Biochemist: The target is the FRG domain from Saliniramus fredricksonii: MVSASPTPDDFAKWAEFNGFMLSTSHAGWIFCGQGMRQGLAGCESYGLRPKAGRADCLGLRDYDSSLERLIFETFKRKSVRLVDANDYSDLDWLALAQHHGVPTRLLDWSSNPLVAAWFAVNGGNMDNDCKIFAILVPGIMRNRALTNPFAATHVSYAQTTPSIERVFRQHGVFTIYPDPDRDWDPDAENVPMHRLTIPAANRSFFRRILGKFGLDHQRLMTDIDGIGADLALRYLTDQEVAP

The starting minibinder is: MRRENEELRDLFHRAYEILYKQGDTEGLWKLIDEEEKFTTDFYNNGRDIPDEDADFLKEWLRILRRR

The two are predicted to dock like this:
């Protein structure tokens, strides 16, 4: 595919993203990119909600916490022989499950807004708008330990562990949701938030610029699958592959 | 003179707004090249932008505003 010339709207949206980064330049800001899927129900506008709760807004099934637990425990049992997980906590297992696409009660956050933008514009259906959320989290909250993610009674925070470094090399945190089938309202907890919508039409421009800045699958992923996906994406979007 | 990240983000934001309104595609790509340089230093190395680079952007913005 021949790369289309950027439009004035592409540059305008990039300017808006720079304004978003300006508004969130304080060190306590963390970022989440959501690719937004067009599912069978077409639910494209859910707010801050983990994947375990998204089937409800798609009309596919009601949220079922017992099923979420069963899927998680099944993932652990089927995966124990495939990973060196001798010291994995349930949170470590949940983070690994999240990485492999299991619907969980976690959202991933990065300290780097470019990483969040990358996940937003590379995720979900390319025909849909995508979003970046930014929240301001005090440092003390980022350092709290949480040993049982299913016992949380409030939205909780956990930092990535060295055991999960492959998945979260971007210095991130998780938020853990006691009620995955509800949109989270950070304002109700006095957590400042900004959001940016990136229209579908601007996704390829964002991918191009983020790639130029050094953000690609190989850099954000450290396995052979990441390398293959990056090369395929470059072939489909830019028609140029670095040697 | 050392430059705060917030001031530099403001300069980029303003420069993008001027250039895209003017339809100056060559200027927009030059600005993207400048942003790549400063983004690499900030996010990859954890460093503030050097004063001379910030001064260059301030002067470029001043010229663009008078156009």
């Amino acid at each position: 595919m021949v790369s289309a010339s950027p439009t004035p709207d592409d540059f305008a949206k990039w300017a808006e993203f720079n304004g978003f980064m300006l508004s969130t330049s304080h060190a306590g800001w963390i970022f989440c990119g959501q690719g937004m899927r067009q599912g069978l129900a077409g639910c494209e506008s859910y707010g801050l909600r983990p994947k375990a709760g998204r089937a409800d807004c798609l009309g596919l099934r009601d949220y079922d916490s017992s099923l979420e637990r069963l899927i998680f425990e099944t993932f652990k049992r089927k995966s124990v022989r495939l990973v060196d997980a001798n010291d994995y906590s349930d949170l470590d297992w949940l983070a690994l499950a999240q990485h492999h696409g299991v619907p969980t009660r976690l959202l991933d956050w990065s300290s780097n807004p470019l990483v969040a933008a990358w996940f937003a514009v590379n995720g979900g259906n390319m025909d849909n708008d995508c979003k970046i959320f930014a929240i301001l989290v005090p440092g003390i909250m980022r350092n709290r330990a949480l040993t049982n993610p299913f016992a949380a009674t409030h939205v909780s925070y956990a930092q990535t562990t060295p055991s999960i470094e492959r998945v979260f090399r971007q210095h991130g945190v998780f938020t853990i949701y006691p009620d995955p089938d509800r949109d989270w309202d950070p304002d109700a907890e006095n957590v400042p938030m900004h959001r940016l919508t990136i229209p579908a039409a601007n996704r390829s421009f964002f991918r191009r610029i983020l790639g130029k800045f050094g953000l690609d699958h190989q850099r954000l992923m450290t396995d052979i699958d990441g390398i293959g996906a990056d090369l395929a994406l470059r072939y489909l979007t830019d028609q140029e592959v670095a040697p | 003179m050392r430059r705060e990240n917030e001031e530099l983000r403001d300069l980029f934001h303003r420069a993008y707004e001027i250039l895209y309104k003017q339809g100056d595609t060559e200027g927009l790509w030059k600005l993207i090249d400048e942003e790549e340089k400063f983004t690499t230093d900030f996010y990859n190395n954890g460093r503030d932008i050097p004063d001379e680079d910030a001064d260059f952007l301030k002067e470029w913005l001043r010229i663009l505003r008078r156009r």

Structural biologist: All the structures and binding effects we discuss are predictions, not measurements.

Biochemist: Can you tell me whether glutamine in place of the binder's Glu17, with alanine in place of Leu28, improves affinity?

Structural biologist: No, predicted affinity drops. Glu17 has no steady contact, but Leu28 rests against the target's Phe11, which alanine may be too short to cover. The variant has no reliable placement, so neither swap can be singled out.

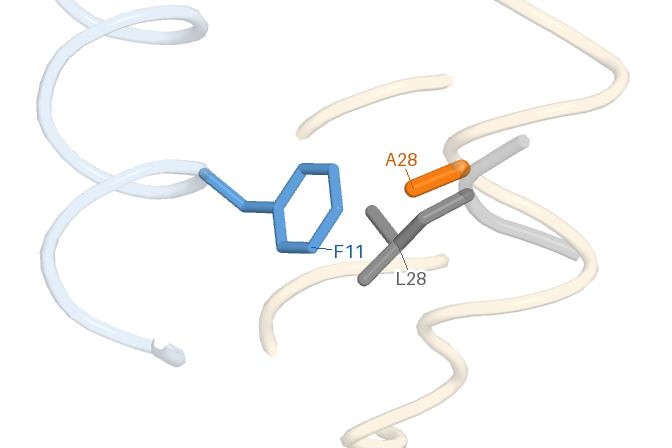
Alanine in place of Leu28 near target Phe11, with the old side chain gray, the new one orange and target residues blue. Only one of the repeated predictions is pictured each time, with dashes for its possible hydrogen bonds; the description keeps to bonds found in a majority of the models.

Biochemist: What affinity change is expected with leucine in place of Phe12?

Structural biologist: A decrease. Phe12 only grazes the target's Asn18, and the variant's position is uncertain, so the contacts don't explain the loss.

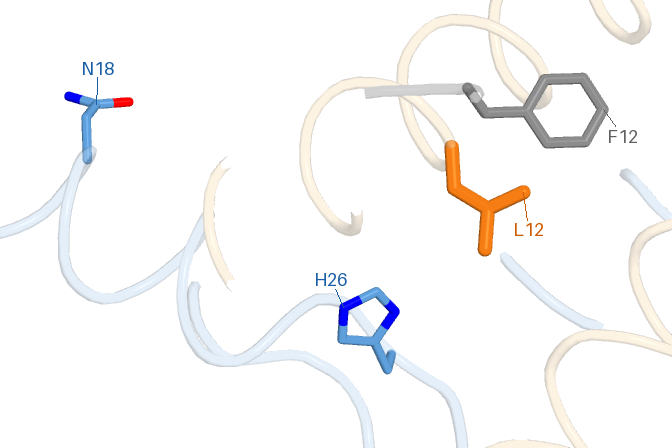
Leucine in place of Phe12, with target Asn18 and His26.

Biochemist: Could histidine in place of Tyr16 boost binding?

Structural biologist: No, it is predicted to reduce binding. Tyr16 hydrogen-bonds to the target's Trp14 and lies against Trp14, Ala15 and Asn18. No convincing complex emerges with histidine, which may be too short to do both jobs.

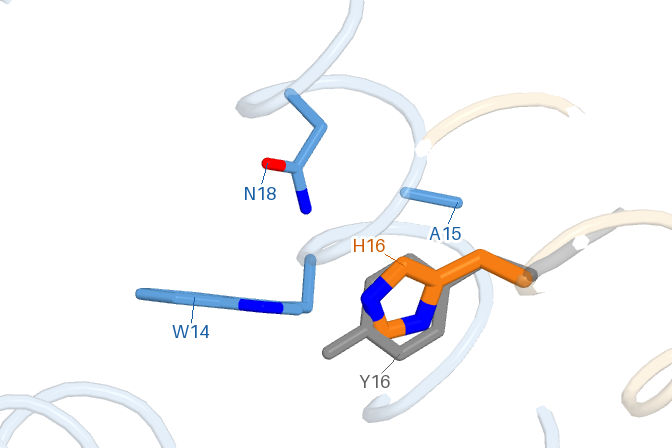
Histidine in place of Tyr16, with target Trp14, Ala15 and Asn18.

Biochemist: I'm curious whether asparagine in place of Glu36 leaves the target bound more firmly.

Structural biologist: No, less firmly, as modelled. Glu36 touches the target's Lys212 and Phe213 and forms a salt bridge with the lysine. The new contacts are unresolved, but neutral asparagine cannot supply that charge pairing.

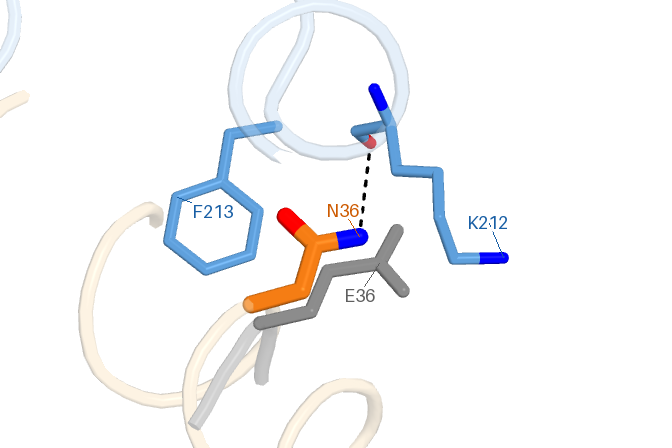
Asparagine in place of Glu36, with target Lys212 and Phe213.

Biochemist: Is binding preserved, improved or reduced with aspartate in place of Glu6, serine in place of both Asp10 and Glu36, and glycine in place of Asn44?

Structural biologist: Predicted binding is reduced, with no dependable arrangement of the chains. Glu6 and Asn44 hardly reach the target, while Asp10 meets its Leu22. Losing the Glu36 salt bridge is one plausible cause, and glycine may also loosen the binder's second helix.

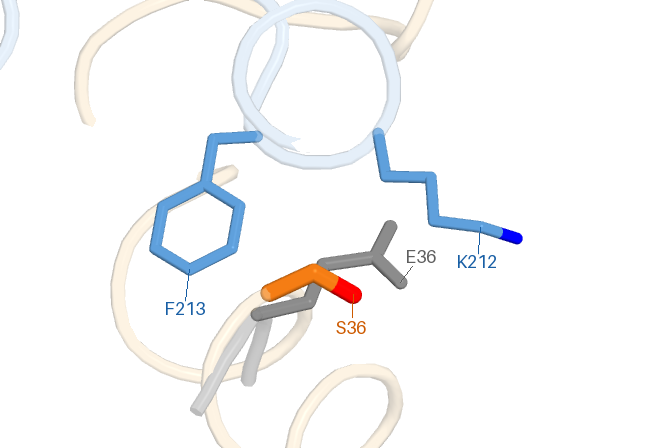
Serine in place of Glu36, with target Lys212 and Phe213.

Biochemist: What's the effect of isoleucine in place of Arg9, leucine in place of Phe12, phenylalanine in place of His13 and valine in place of Leu28?

Structural biologist: Negative, by prediction. The design gives up Arg9's hydrogen bond to target Asn18 and alters side chains touching target Phe11, Gly19, Met21 and Leu22. Its own contacts are uncertain, and the Phe12 swap already hurts alone.

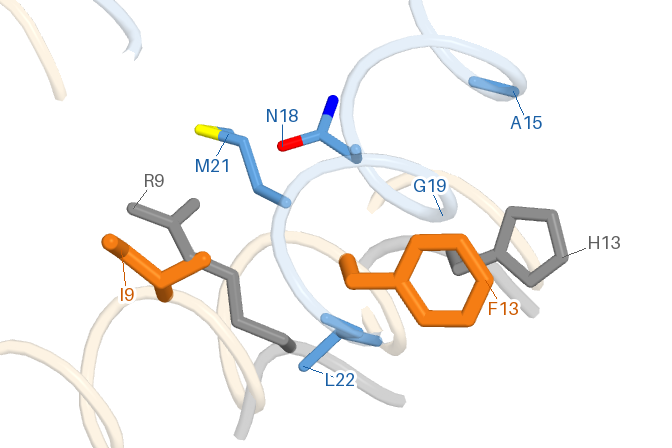
Phenylalanine in place of His13 and isoleucine in place of Arg9, with target Asn18, Gly19, Met21 and Leu22.

Biochemist: Does valine in place of His13 improve affinity?

Structural biologist: Yes, predicted affinity improves greatly. On the binder's first helix, histidine touches target Asn18 and Gly19, whereas valine meets Asn18 and Leu22. A compact, nonpolar side chain probably suits that leucine better. The binder's Met1 also gains contacts with target Ile30 and Ser111. This becomes the parent sequence.

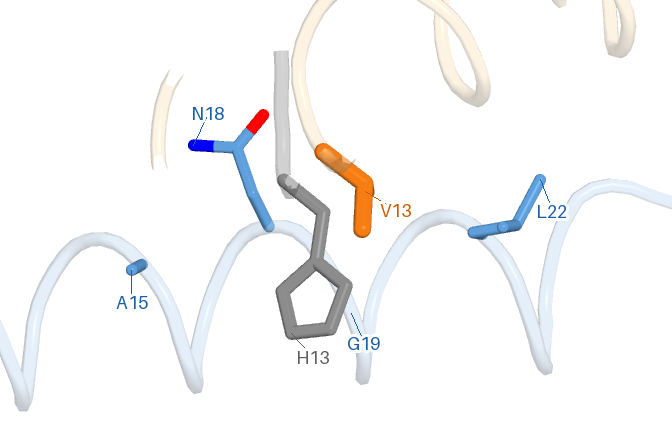
Valine in place of His13, with target Asn18, Gly19 and Leu22.

Biochemist: What change should we expect from phenylalanine in place of both Asp10 and Tyr43, isoleucine in place of Glu35 and glutamine in place of Asn44?

Structural biologist: A large decrease in computed affinity, with no trustworthy placement. In the parent sequence, Asp10 touches target Leu22, Tyr43 touches target Asn112, and Asn44 has no steady partner. Glu35 hydrogen-bonds to target Trp14 and Asn18, which isoleucine's side chain cannot do, making it a suspect.

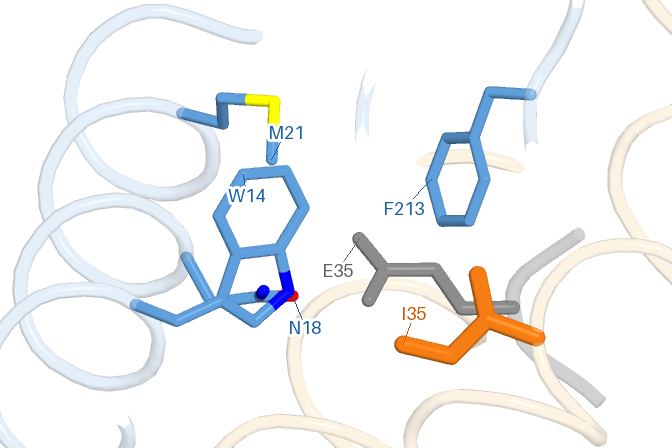
Isoleucine in place of Glu35, laid onto the earlier design's pose, with target Trp14, Asn18, Met21 and Phe213.

Biochemist: Could arginine in place of Glu6, leucine in place of Arg9, phenylalanine in place of Thr39 and tyrosine in place of Phe42 boost binding?

Structural biologist: Yes, they are expected to boost it. Position 6 trades a hydrogen bond to target His26 for packing against Ser25 and His26. Leu9 loses the bond to target Asn18 but still meets Met21 and Leu22. Phe39 keeps target Leu114 and Phe213 and adds Met21, while position 42 still lacks steady contact. The binder's Met1 shifts to a backbone hydrogen bond with target Ser25, and Glu35 loses its packing against target Trp14. Better hydrophobic coverage may outweigh the losses, though no swap is isolated. All four join the parent sequence.

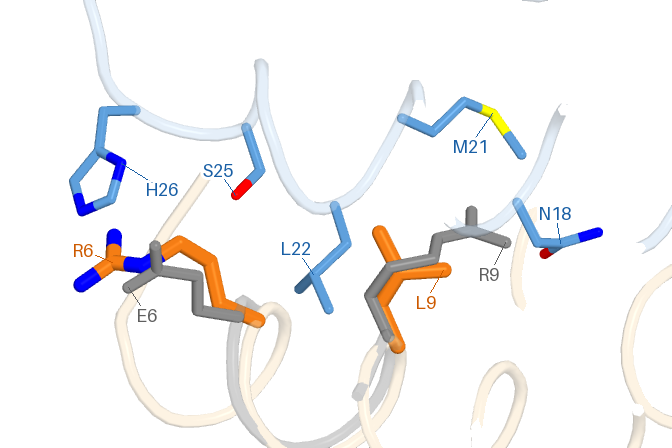
Leucine in place of Arg9 and arginine in place of Glu6, with target Asn18, Met21, Leu22, Ser25 and His26.

Biochemist: With tyrosine in place of Thr25 and leucine in place of Ala54, is the target held more firmly than by the parent sequence?

Structural biologist: Yes, more firmly, in the prediction. Thr25 touches target Phe11, and tyrosine reaches Pro8 as well, plausibly because aromatic rings sit well against proline. Position 54, on the third helix, has no steady target contact either way, though it could help indirectly. Both swaps are carried forward.

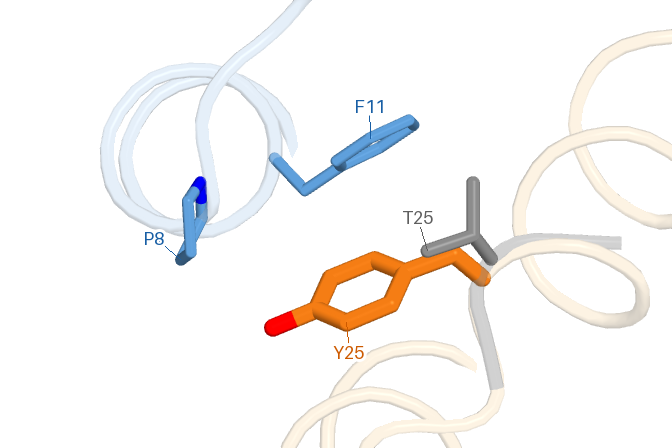
Tyrosine in place of Thr25, with target Pro8 and Phe11.

Biochemist: Is binding preserved, improved or reduced with leucine in place of Ile32, aspartate in place of Glu35, leucine in place of Glu36 and tryptophan in place of Tyr43?

Structural biologist: Sharply reduced, as computed, and the binder finds no clear position. Ile32 had nestled among target Phe11, Ile209 and Lys212, while Tyr43 only brushed the surface. Reshaping that packing, shortening Glu35 and removing Glu36's charge could each contribute.

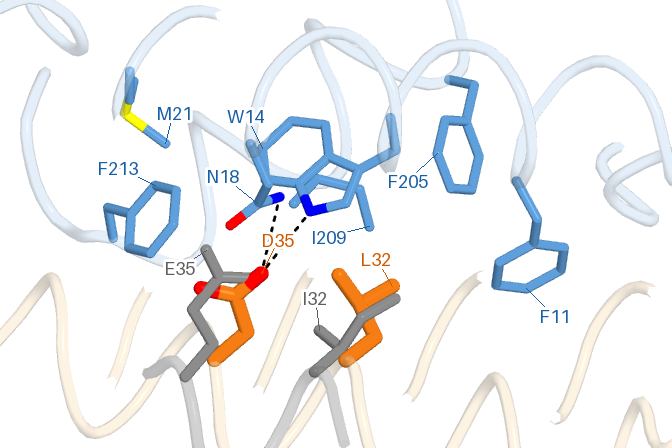
Leucine in place of Ile32 and aspartate in place of Glu35, with target Phe11, Trp14, Asn18, Ile209 and Phe213.

Biochemist: What's the effect of glutamate in place of Arg6, phenylalanine in place of Leu9, alanine in place of Tyr20 and aspartate in place of Glu35?

Structural biologist: Strongly negative for predicted binding. Phe9 keeps leucine's partners, but Glu6 only skims the target, and Ala20 loses target Pro8 and Ala12. Asp35 hydrogen-bonds to target Trp14 but no longer Asn18, presumably for lack of reach. The binder's Asp10 and Val13 also let go of target Leu22, so the damage may be cumulative.

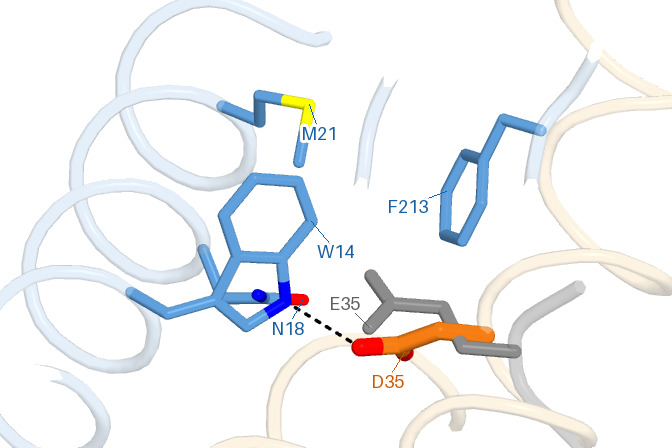
Aspartate in place of Glu35, with target Trp14, Asn18, Met21 and Phe213.

Biochemist: Can you say whether tyrosine in place of Arg6, with glutamate in place of Phe39, improves affinity?

Structural biologist: No, modelled affinity drops steeply. Tyr6 meets target Leu22 instead of Ser25 and His26. Glu39 loses target Met21 and puts a charge beside Leu114 and Phe213. That is probably costly on a nonpolar patch, although the tyrosine may share the blame.

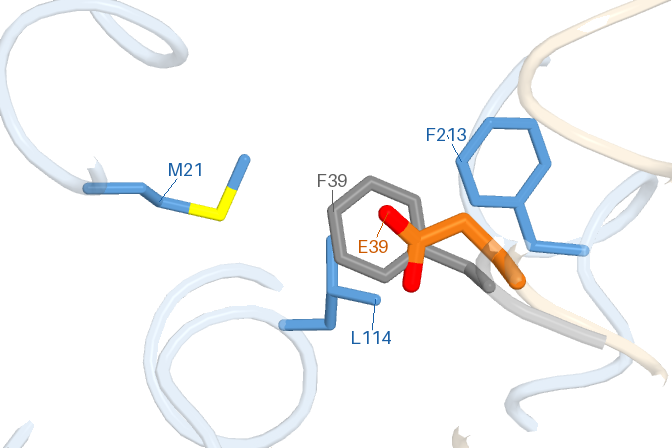
Glutamate in place of Phe39, with target Met21, Leu114 and Phe213.

Biochemist: What is the expected affinity change with threonine in place of Leu9, leucine in place of Tyr20, isoleucine in place of Glu36 and asparagine in place of Phe39?

Structural biologist: A decrease. Thr9 keeps the same partners, and Leu20 exchanges target Pro8 for Phe11. Ile36 still touches target Lys212 but has no salt bridge, Asn39 loses target Met21 and Leu114, and the binder's Met1 loses its backbone hydrogen bond. Any of these could matter.

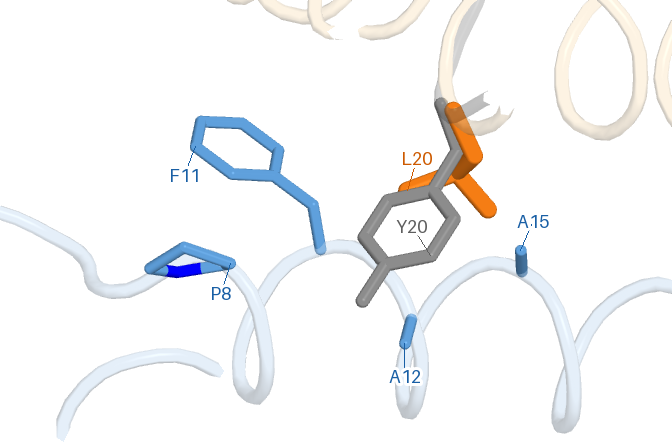
Leucine in place of Tyr20, with target Pro8, Phe11, Ala12 and Ala15.

Biochemist: Could arginine in place of Glu35 and asparagine in place of Glu36 boost binding?

Structural biologist: No, they are predicted to reduce it greatly. Arg35 has no steady contact, giving up the hydrogen bonds to target Trp14 and Asn18. Asn36 bonds to the backbone of target Lys212 instead of pairing with its charge, and the binder's Tyr16 loses its bond to target Trp14. This region seems to prefer acidic partners.

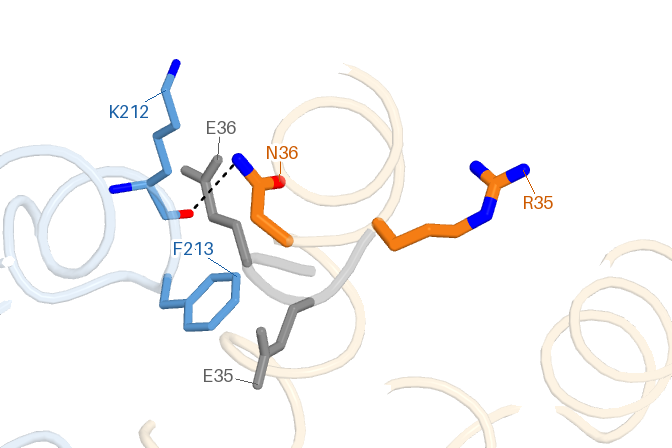
Arginine in place of Glu35 and asparagine in place of Glu36, with target Lys212 and Phe213 and the old binder laid onto the new pose.

Biochemist: Which design is best overall?

Structural biologist: The one carrying Arg6, Leu9, Val13, Tyr25, Phe39, Tyr42 and Leu54: MRRENRELLDLFVRAYEILYKQGDYEGLWKLIDEEEKFFTDYYNNGRDIPDEDLDFLKEWLRILRRR

Its interface is confidently modelled, and its predicted binding is far better than the starting design's.

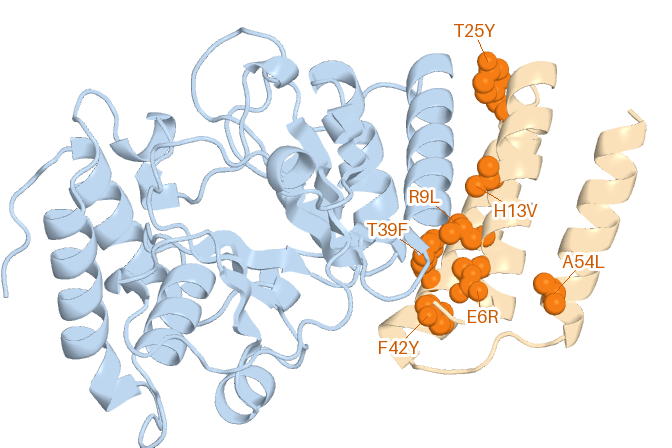
The final complex, with the target pale blue, the binder pale orange and side chains that differ from the start as orange spheres.

Biochemist: So what does this target want from a binder?

Structural biologist: The predictions favor two helices combining nonpolar packing with well-placed polar groups. On the first, they favor Leu9 and compact Val13 against target Leu22, Tyr16 hydrogen-bonded to target Trp14, and Tyr20 over target Pro8 and Ala12.

On the second, aromatic Tyr25 and Trp29 join aliphatic Leu28 and Ile32 around target Phe11, while Phe39 covers target Met21, Leu114 and Phe213. Glu35 has the length to bridge target Trp14 and Asn18, and acidic Asp33 and Glu36 pair with target Lys212.

The predictions argue against leucine at binder position 12, histidine at 16 and a neutral residue at 36. Less certainly, since those swaps come in groups, they also disfavor trimming Tyr20 or Leu28, replacing Glu35, or putting a polar side chain at 39.